# Reshaping a minibinder against a thiol-disulfide isomerase

The target is a thiol-disulfide isomerase, or thioredoxin, from Alteromonadaceae.

Target sequence: MRHFSRITRKLCLPVLIVTTLLTQGVMAKQPAPDLLLTTATGQHKLSDYQGQVVYLDFWASWCKPCQRSFPWMNAMQQKYAGRGFTVVAINVDTDRKLADQFLAMLPATFPVAFDPEGTAPALYKVPGMPTSYLIDHTGQLRLAHQGFHIQKQNQYEQEIVTLLEEMESSQ

The starting design was a helical minibinder of 81 residues.

Starting sequence: MDEELLEQTDEESFERFRRDIRQRVRRRFESEEEFRRFDRRLNRYLDRLWEEIQEYRKEHDDDDDWFYFLFSWEIVEALLR

The predicted pose of the binder on its target:
């Protein structure tokens, strides 16, 4: 009873608490945890993207707001790749066929990795979907987004531009 | 492609999430009987979570703010204890 009562309250409460307590904004700089990224064509590491600004996105096929974020991420990839920006999207579906169905309808122009074991979201302590992180060109976590809010698309884009300008100023 | 081609209701979305979580948890059990016992507890928890999500959405008009908890392995292990 003691553990179940605490666990039940914690799990029920995080739906409401995560929505109200998680801030959309600036993080204290800390190194982004490295990840082994398993893509359709091979494996590489998140740290291989040092020198670029990275929008790290956690998504799943069951995540309705992810359907709205993918077109925006494609647009950001297309607009800013020439300035050293990339999206890296981590799929967490346990059934790869569901991820593939999603991608057939909403193709990604950016790297997609598959993590059916949930190792990456556990390491990043992702509380729900979608969750995204901005990582600067030195590999530091700068920002986190919980959910995808259509009304904040301009803010999200400006955050990318700010990090690109920082990178450009340091070179 | 047309956004209508990706139609799913909130209930369908949550039911896909439920299946995904159950599949993830299934990997932790060697016995089907032990899994079924835990699965009943898990489904009761997910039913309550769905009720909380529906209550939250009654109070907030913006569909774009919703998301489901991704059960971290830490949370799943706490449920297993």
């Amino acid at each position: 009873m003691r553990h179940f009562s605490r666990i039940t309250r914690k799990l029920c409460l995080p739906v409401l608490i995560v929505t109200t307590l998680l801030t959309q904004g600036v993080m204290a700089k800390q190194p982004a945890p490295d990840l082994l990224l398993t893509t359709a064509t091979g494996q590489h590491k998140l740290s291989d993207y040092q020198g670029q600004v990275v929008y790290l996105d956690f998504w799943a096929s069951w995540c309705k707001p992810c359907q709205r974020s993918f077109p925006w991420m494609n647009a950001m990839q297309q607009k800013y790749a020439g300035r050293g920006f990339t999206v890296v999207a981590i799929n967490v579906d346990t059934d790869r066929k569901l991820a593939d169905q999603f991608l057939a309808m909403l193709p990604a122009t950016f790297p997609v990795a598959f993590d059916p074991e949930g190792t990456a979201p556990a390491l990043y302590k992702v509380p729900g979907m979608p969750t995204s992180y901005l990582i600067d060109h030195t590999g530091q976590l700068r920002l986190a987004h919980q959910g995808f809010h259509i009304q904040k698309q301009n803010q999200y884009e400006q955050e990318i531009v700010t990090l690109l300008e920082e990178m450009e100023s340091s070179q | 492609m047309d956004e209508e081609l990706l139609e799913q209701t909130d209930e369908e979305s949550f039911e896909r999430f439920r299946r995904d979580i159950r599949q993830r948890v299934r990997r932790r059990f060697e016995s089907e009987e032990e899994f079924r016992r835990f699965d009943r507890r898990l489904n009761r928890y997910l039913d309550r979570l769905w009720e909380e999500i529906q209550e939250y959405r009654k109070e907030h008009d913006d569909d774009d703010d919703w998301f489901y908890f991704l059960f971290s392995w830490e949370i799943v292990e706490a449920l297993l204890r």

The site centred on target Trp62 and the neighbouring Lys64, Pro65 and Gln67, flanked by loops carrying Thr94, Glu117 and Met129. All structures were predicted, and the binding verdicts were computed from them, not measured.

Each candidate was built from the best design so far, its parent. Substituted residues belong to the binder, and their contact partners to the target.

## Serine 13 to glutamine, aspartate 65 to serine

Ser13, in helix 2, hydrogen-bonded to the Trp62 backbone, and Asp65, in helix 4, to His149. Against the parent, the pair was predicted to make a poorer binder. Ser65 kept its bond, but Gln13 lay against Lys64 instead, perhaps too long for serine's backbone contact.

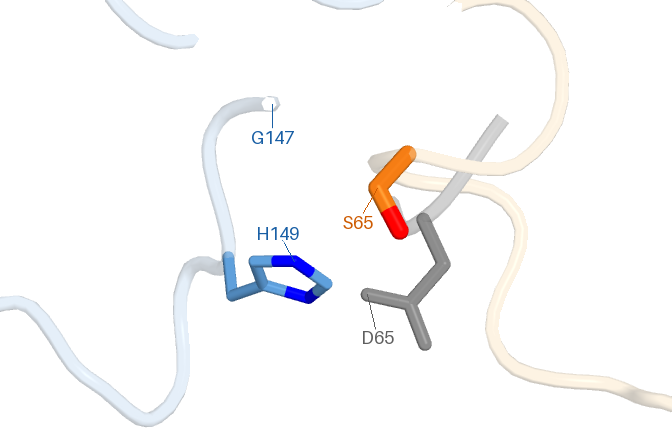
Aspartate 65 to serine near target Gly147 and His149, with the old side chain gray, the new orange and the target blue. In every panel, a dashed line is a polar contact in that particular model; the text counts only contacts that most of the models share.

## Leucine 6 to phenylalanine, leucine 79 to methionine

Leu6, in helix 1, rested on Gln67, Met105 and Leu106, with a backbone hydrogen bond to Gln67. Leu79 grazed Phe4. Modelled engagement was comparable to the parent's, and the parent stayed. Phe6 lost the bond but covered the same largely hydrophobic patch, apparently gaining little from its size.

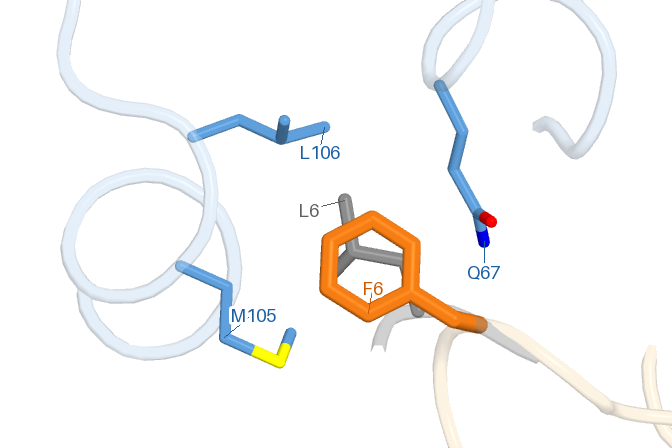
Leucine 6 to phenylalanine beside target Gln67, Met105 and Leu106.

## Aspartate 10 to glutamine, phenylalanine 69 to tryptophan

Asp10 formed a salt bridge with Lys64, while Phe69 brushed Leu11, Pro127 and Gly128. Together, the substitutions tended to worsen predicted binding. Neutral Gln10 lost the bridge, a plausible cost, and Trp69 only skimmed His149.

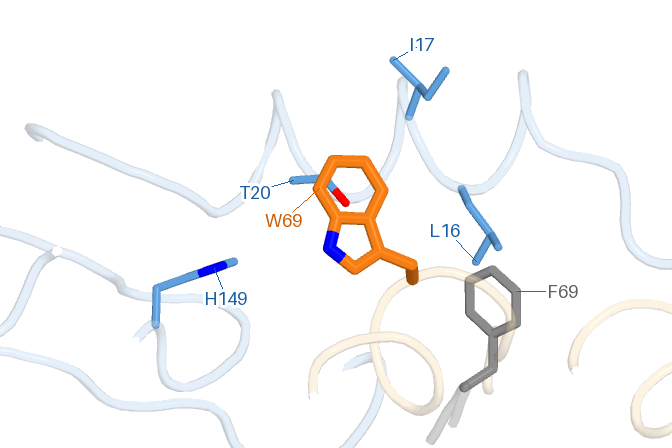
Phenylalanine 69 to tryptophan, old binder overlaid on the new pose, with target Leu16, Ile17, Thr20 and His149.

## Arginine 24 to serine, isoleucine 75 to valine

Arg24, in helix 2, lay on Thr94 and hydrogen-bonded to the Val92 and Pro116 backbones. Ile75 had no lasting partner. The pair appeared detrimental to computed binding. Ser24 scarcely reached Thr94, suggesting it was too small to fill the position.

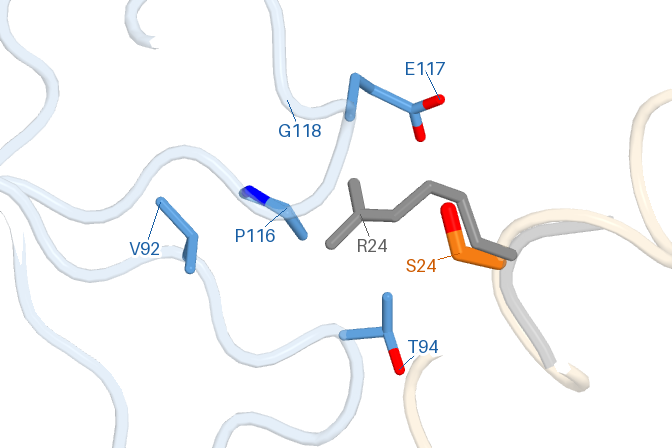
Arginine 24 to serine among target Val92, Thr94, Pro116 and Glu117.

## Aspartate 20 to serine, leucine 49 to phenylalanine, aspartate 63 to glutamine

Asp20 touched Trp62 and hydrogen-bonded to Thr94, despite the like charge of nearby Asp93. Leu49 had no steady contact, and Asp63 grazed Arg68. This candidate was predicted to bind less well and could not be placed reliably on the target. Losing the Asp20 carboxylate was a possible cause.

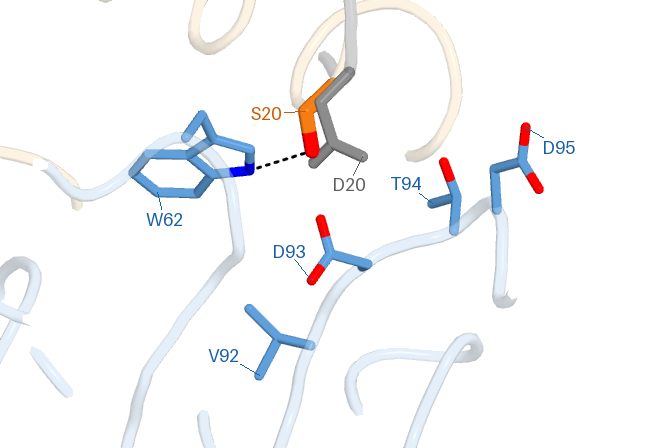
Aspartate 20 to serine near target Trp62, Asp93 and Thr94.

## Arginine 24 to phenylalanine, tyrosine 68 to leucine

Arg24 still bonded to the Val92 and Pro116 backbones. Tyr68, in helix 4, leaned on Trp62 and paired backbones with Met129. Modelled engagement improved, and this candidate became the parent.

In the shifted pose, Phe24 packed against Glu117 and Leu68 against Gly128 and Gln146, while binder Arg27 gained a hydrogen bond to the Thr94 backbone. Position 24 may have needed bulk more than charge, though neither substitution was tested alone.

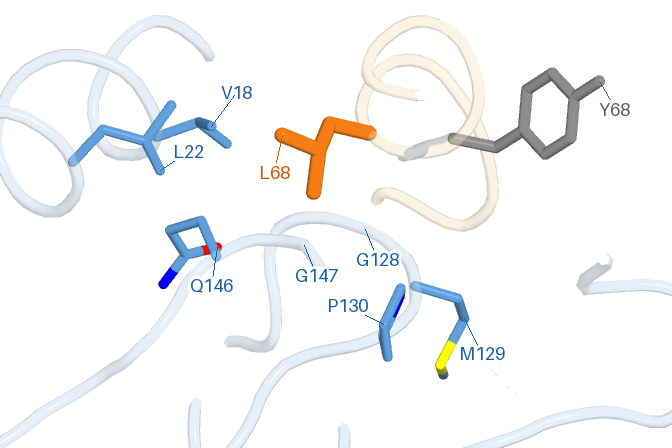
Tyrosine 68 to leucine near target Gly128, Met129 and Gln146.

## Tyrosine 56 to leucine, phenylalanine 67 to tyrosine, leucine 68 to alanine

Tyr56 brushed His3, Phe67 now covered Trp62 through Pro65, and Leu68 met Gly128 and Gln146. The trio tended to weaken predicted binding. Tyr67 retained only Lys64 and Pro65, and Ala68 hardly reached Met129, so thinner packing was a likely reason.

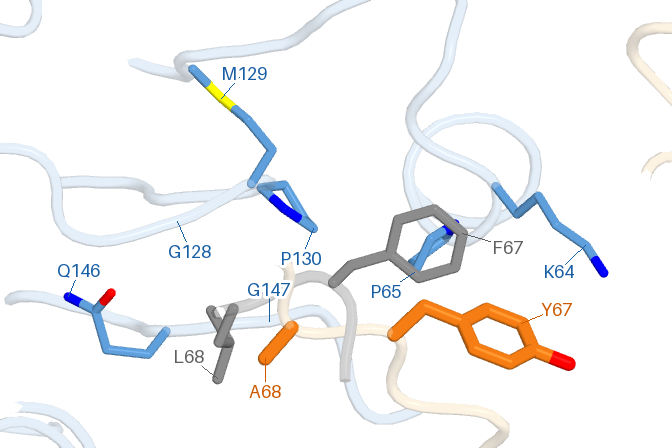
Phenylalanine 67 to tyrosine and leucine 68 to alanine, with target Lys64, Pro65, Met129 and Gln146.

## Glutamine 23 to isoleucine, arginine 27 to threonine, tyrosine 56 to histidine

Gln23 rested on Thr94, and Tyr56 grazed His3. Arg27 bonded to the Thr94 backbone and formed a salt bridge with Glu117. The set appeared strongly detrimental to computed binding. Ile23 still touched Thr94, but Thr27 held nothing, probably lacking arginine's reach and charge.

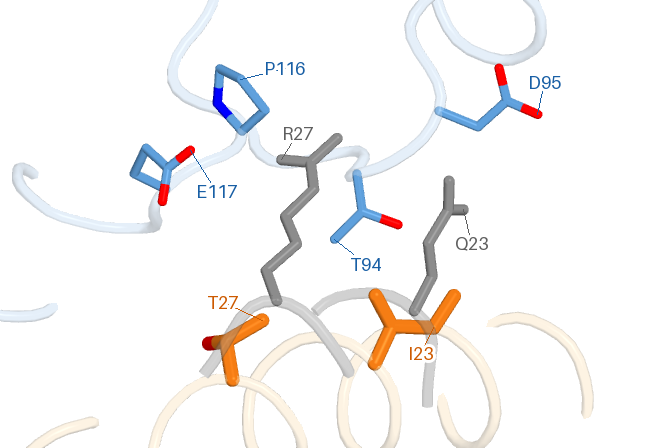
Arginine 27 to threonine and glutamine 23 to isoleucine, with target Thr94 and Glu117.

## Arginine 27 to threonine, arginine 28 to asparagine

Arg27 linked Thr94 and Glu117, while Arg28 skimmed Glu117. A much poorer binder was predicted, with no dependable pose. Removing both positive charges beside the target's glutamate plausibly unsettled this edge.

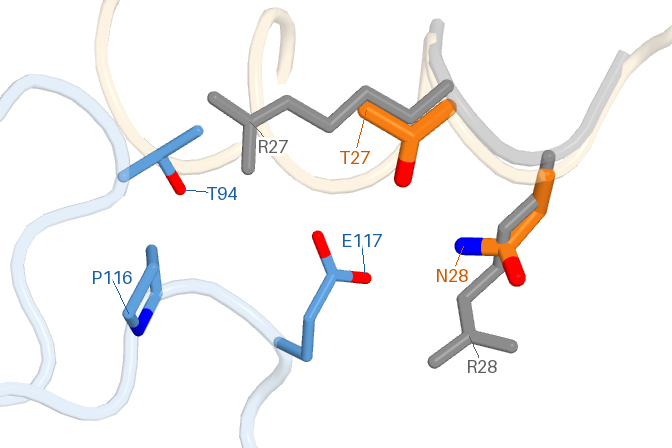
Arginine 27 to threonine and arginine 28 to asparagine, overlaid on the parent's pose, with target Thr94 and Glu117.

## Aspartate 20 to threonine, arginine 27 to histidine, aspartate 64 to tyrosine

Asp20 and Arg27 both hydrogen-bonded to Thr94, and Arg27 paired with Glu117. Asp64 touched Pro65 and formed a salt bridge with Arg68. Modelled engagement fell sharply, and the placement was uncertain. Each substitution removed a charged anchor, so any could have contributed.

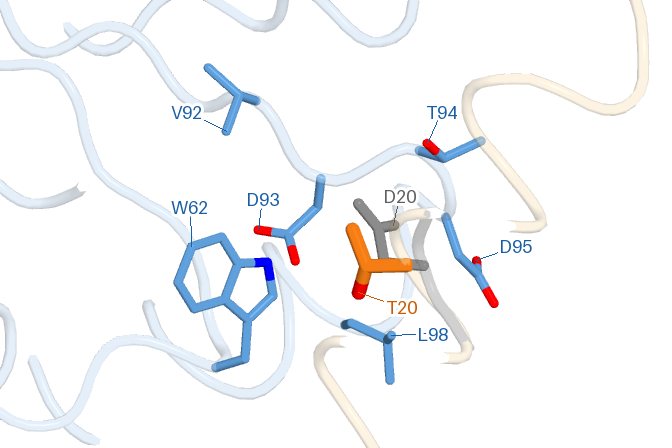
Aspartate 20 to threonine, overlaid on the parent's pose, with target Trp62, Asp93 and Thr94.

## Glutamate 4 to aspartate, phenylalanine 71 to serine, tryptophan 73 to proline

Glu4 had no steady partner. Phe71, in the loop before helix 5, contacted Trp62, Val92, Pro121 and Met129. Trp73, in that helix, covered Gly118, Pro121 and Ala122. The trio greatly improved predicted binding and was carried forward as the new parent.

Ser71 hydrogen-bonded to the Val126 backbone and touched Pro127, while Pro73 kept Gly118 and Ala122. Asp4 remained unengaged. Shedding the large rings may have let this segment settle against the target's loop, although no substitution could be credited alone.

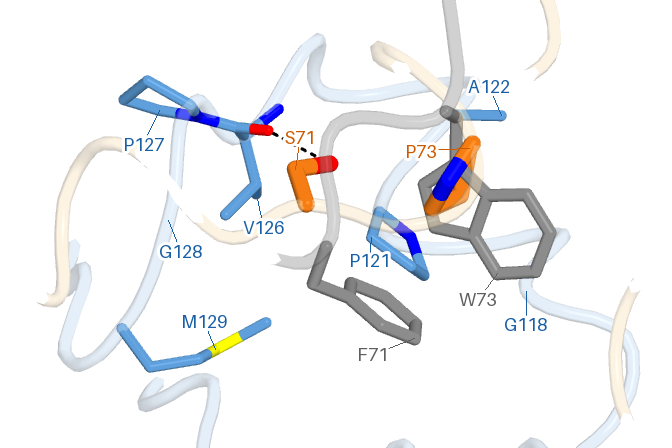
Phenylalanine 71 to serine and tryptophan 73 to proline, with target Gly118, Ala122, Val126 and Pro127.

## Glutamine 23 to leucine, serine 31 to aspartate, serine 72 to histidine

Gln23 lay against Thr94, and neither serine made lasting contact. The combination appeared unfavorable to computed binding. Leu23 reached Asp95 as well as Thr94, but binder Arg27 lost its salt bridge to Glu117 as the pose moved, perhaps outweighing the added packing.

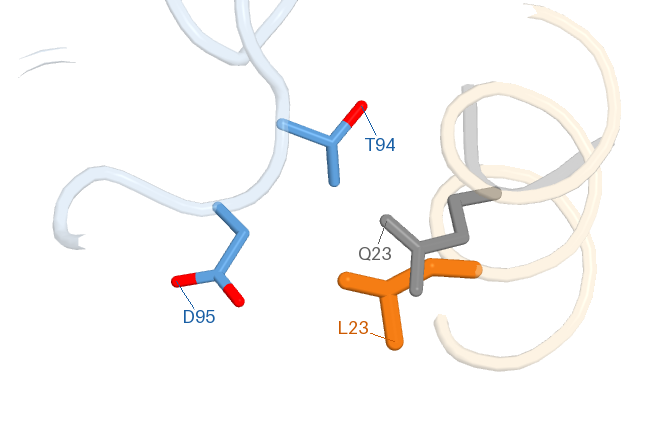
Glutamine 23 to leucine beside target Thr94 and Asp95.

## Serine 13 to tyrosine, arginine 48 to methionine, phenylalanine 67 to aspartate

Ser13 touched Lys64, and Arg48 had no steady partner. Phe67 covered Trp62 through Pro65 and paired backbones with Met129. The candidate was predicted to bind far more weakly, with no trustworthy placement. A carboxylate probably could not replace the ring's nonpolar packing, and Tyr13 may have added crowding.

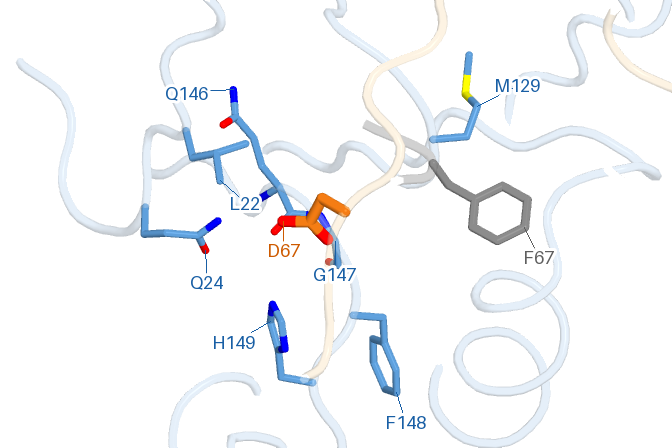
Phenylalanine 67 to aspartate, overlaid on the parent's pose, with target Met129, Gln146 and His149.

## Aspartate 20 to asparagine, phenylalanine 67 to glutamine, leucine 68 to serine

Asp20 held Thr94, and Phe67 lay across Trp62 and Pro65. Leu68 met Gln146 and Gly147 and paired backbones with Gly128. Modelled engagement was greatly reduced, and no convincing pose emerged. Polar replacements likely stripped helix 4 of its hydrophobic grip, obscuring any effect of Asn20.

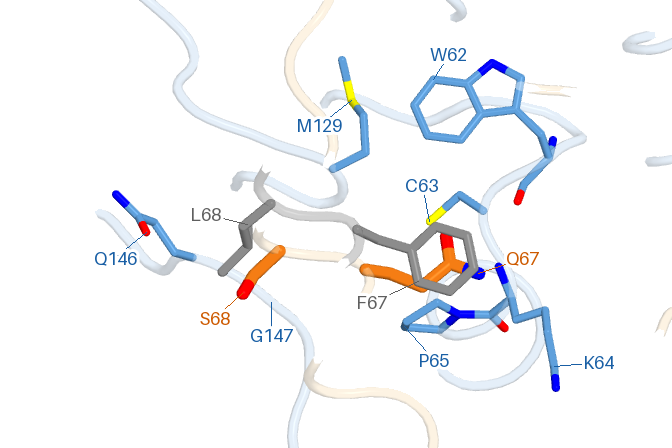
Phenylalanine 67 to glutamine and leucine 68 to serine, with target Trp62, Pro65, Met129 and Gln146.

## Glutamate 3 to leucine, arginine 41 to lysine, leucine 70 to phenylalanine

Glu3 grazed Met105, Arg41 had no lasting partner, and the loop residue Leu70 packed against Trp62. These substitutions markedly worsened predicted binding and left the pose unresolved. Phe70 may have been too bulky, but the contacts could not establish this.

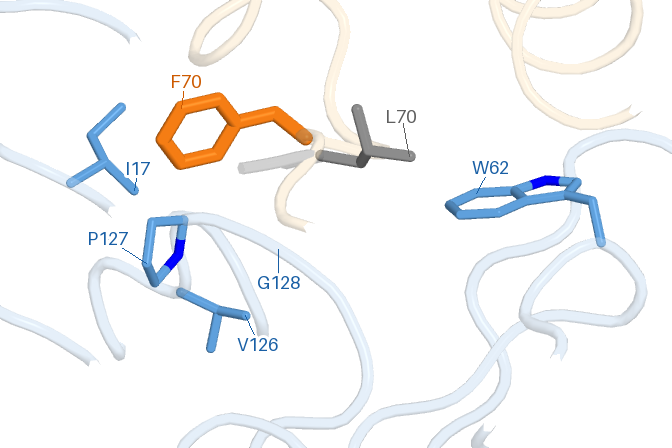
Leucine 70 to phenylalanine, overlaid on the parent's pose, with target Trp62, Val126 and Pro127.

## Leucine 5 to alanine, serine 72 to histidine

Leu5, in helix 1, rested on Gln101 and Phe102, with a backbone hydrogen bond to Gln67. Ser72 made no steady contact. The pair appeared highly detrimental to computed binding. Ala5 merely brushed Met105, and binder Asp64 lost its bridge to Arg68. Lost hydrophobic packing was a likely factor, though His72, which grazed Thr94, had also featured in an earlier setback.

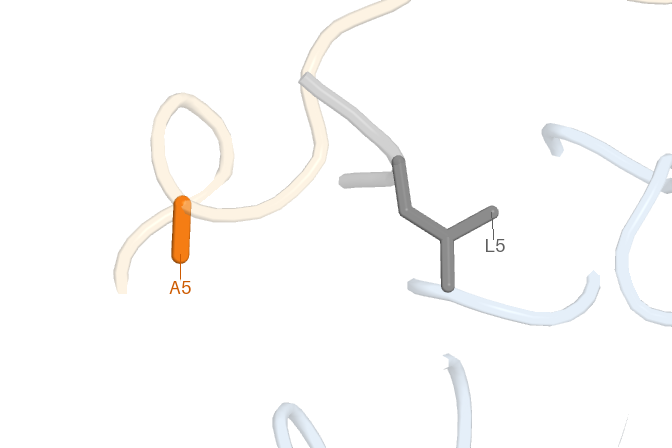
Leucine 5 to alanine, old binder overlaid on the new pose, with no target residue near enough to draw.

## Leucine 6 to phenylalanine, serine 13 to leucine

Leu6 contacted Gln67, Met105 and Leu106, and Ser13 touched Lys64. A far poorer binder was predicted. Phe6 kept its partners and Leu13 added Trp62, but the pose moved and binder Leu5 lost its bond to Gln67. Phe6 had seemed tolerated in an earlier parent, so suspicion fell on the bulk of Leu13.

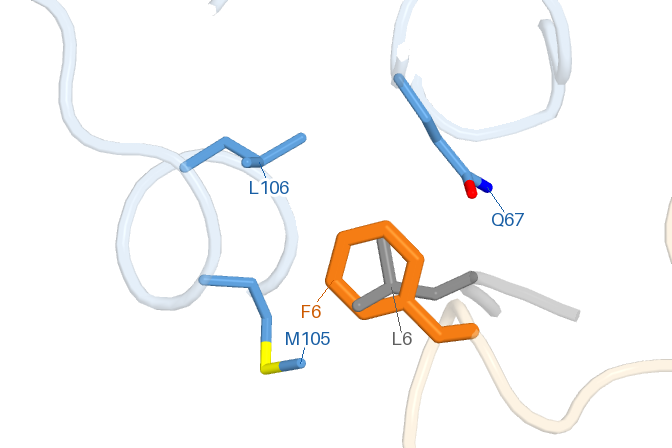
Leucine 6 to phenylalanine against target Gln67, Met105 and Leu106.

## The final design

The best design carried glutamate 4 to aspartate, arginine 24 to phenylalanine, tyrosine 68 to leucine, phenylalanine 71 to serine and tryptophan 73 to proline. It was predicted to bind far better than the start, with a confidently modelled interface.

Final sequence: MDEDLLEQTDEESFERFRRDIRQFVRRRFESEEEFRRFDRRLNRYLDRLWEEIQEYRKEHDDDDDWFLFLSSPEIVEALLR

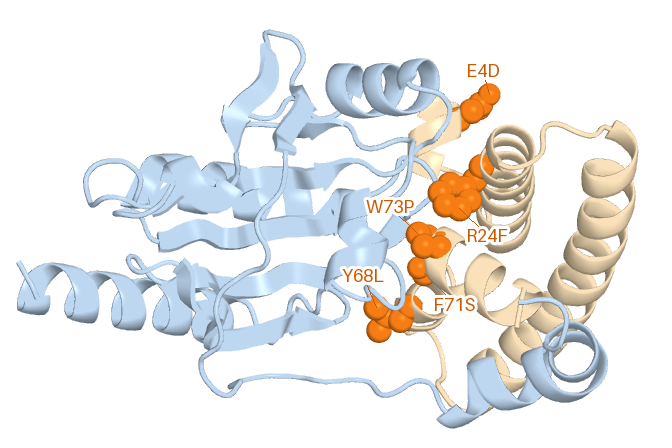
The final complex, target pale blue and binder pale orange, with side chains differing from the start as orange spheres.

## What the predictions favor

The predictions favored hydrophobic cover for target Trp62 and its neighbours from binder Phe17, Phe67 and Leu70, with Leu68 beside Gln146. Binder Leu5 and Leu6 covered the patch around Phe102 and Met105.

Polar anchors surrounded this core: binder Asp20 on target Thr94, Arg27 on Glu117, Asp10 on Lys64 and Asp64 on Arg68. The best models also had a bulky Phe24, a small hydrogen-bonding Ser71 and a compact Pro73.

The changes to avoid were enlarging binder Ser13, shrinking Leu5 or Leu68, making position 67 polar, and removing the charged anchors. Because substitutions always came in groups, each of these preferences remains an inference.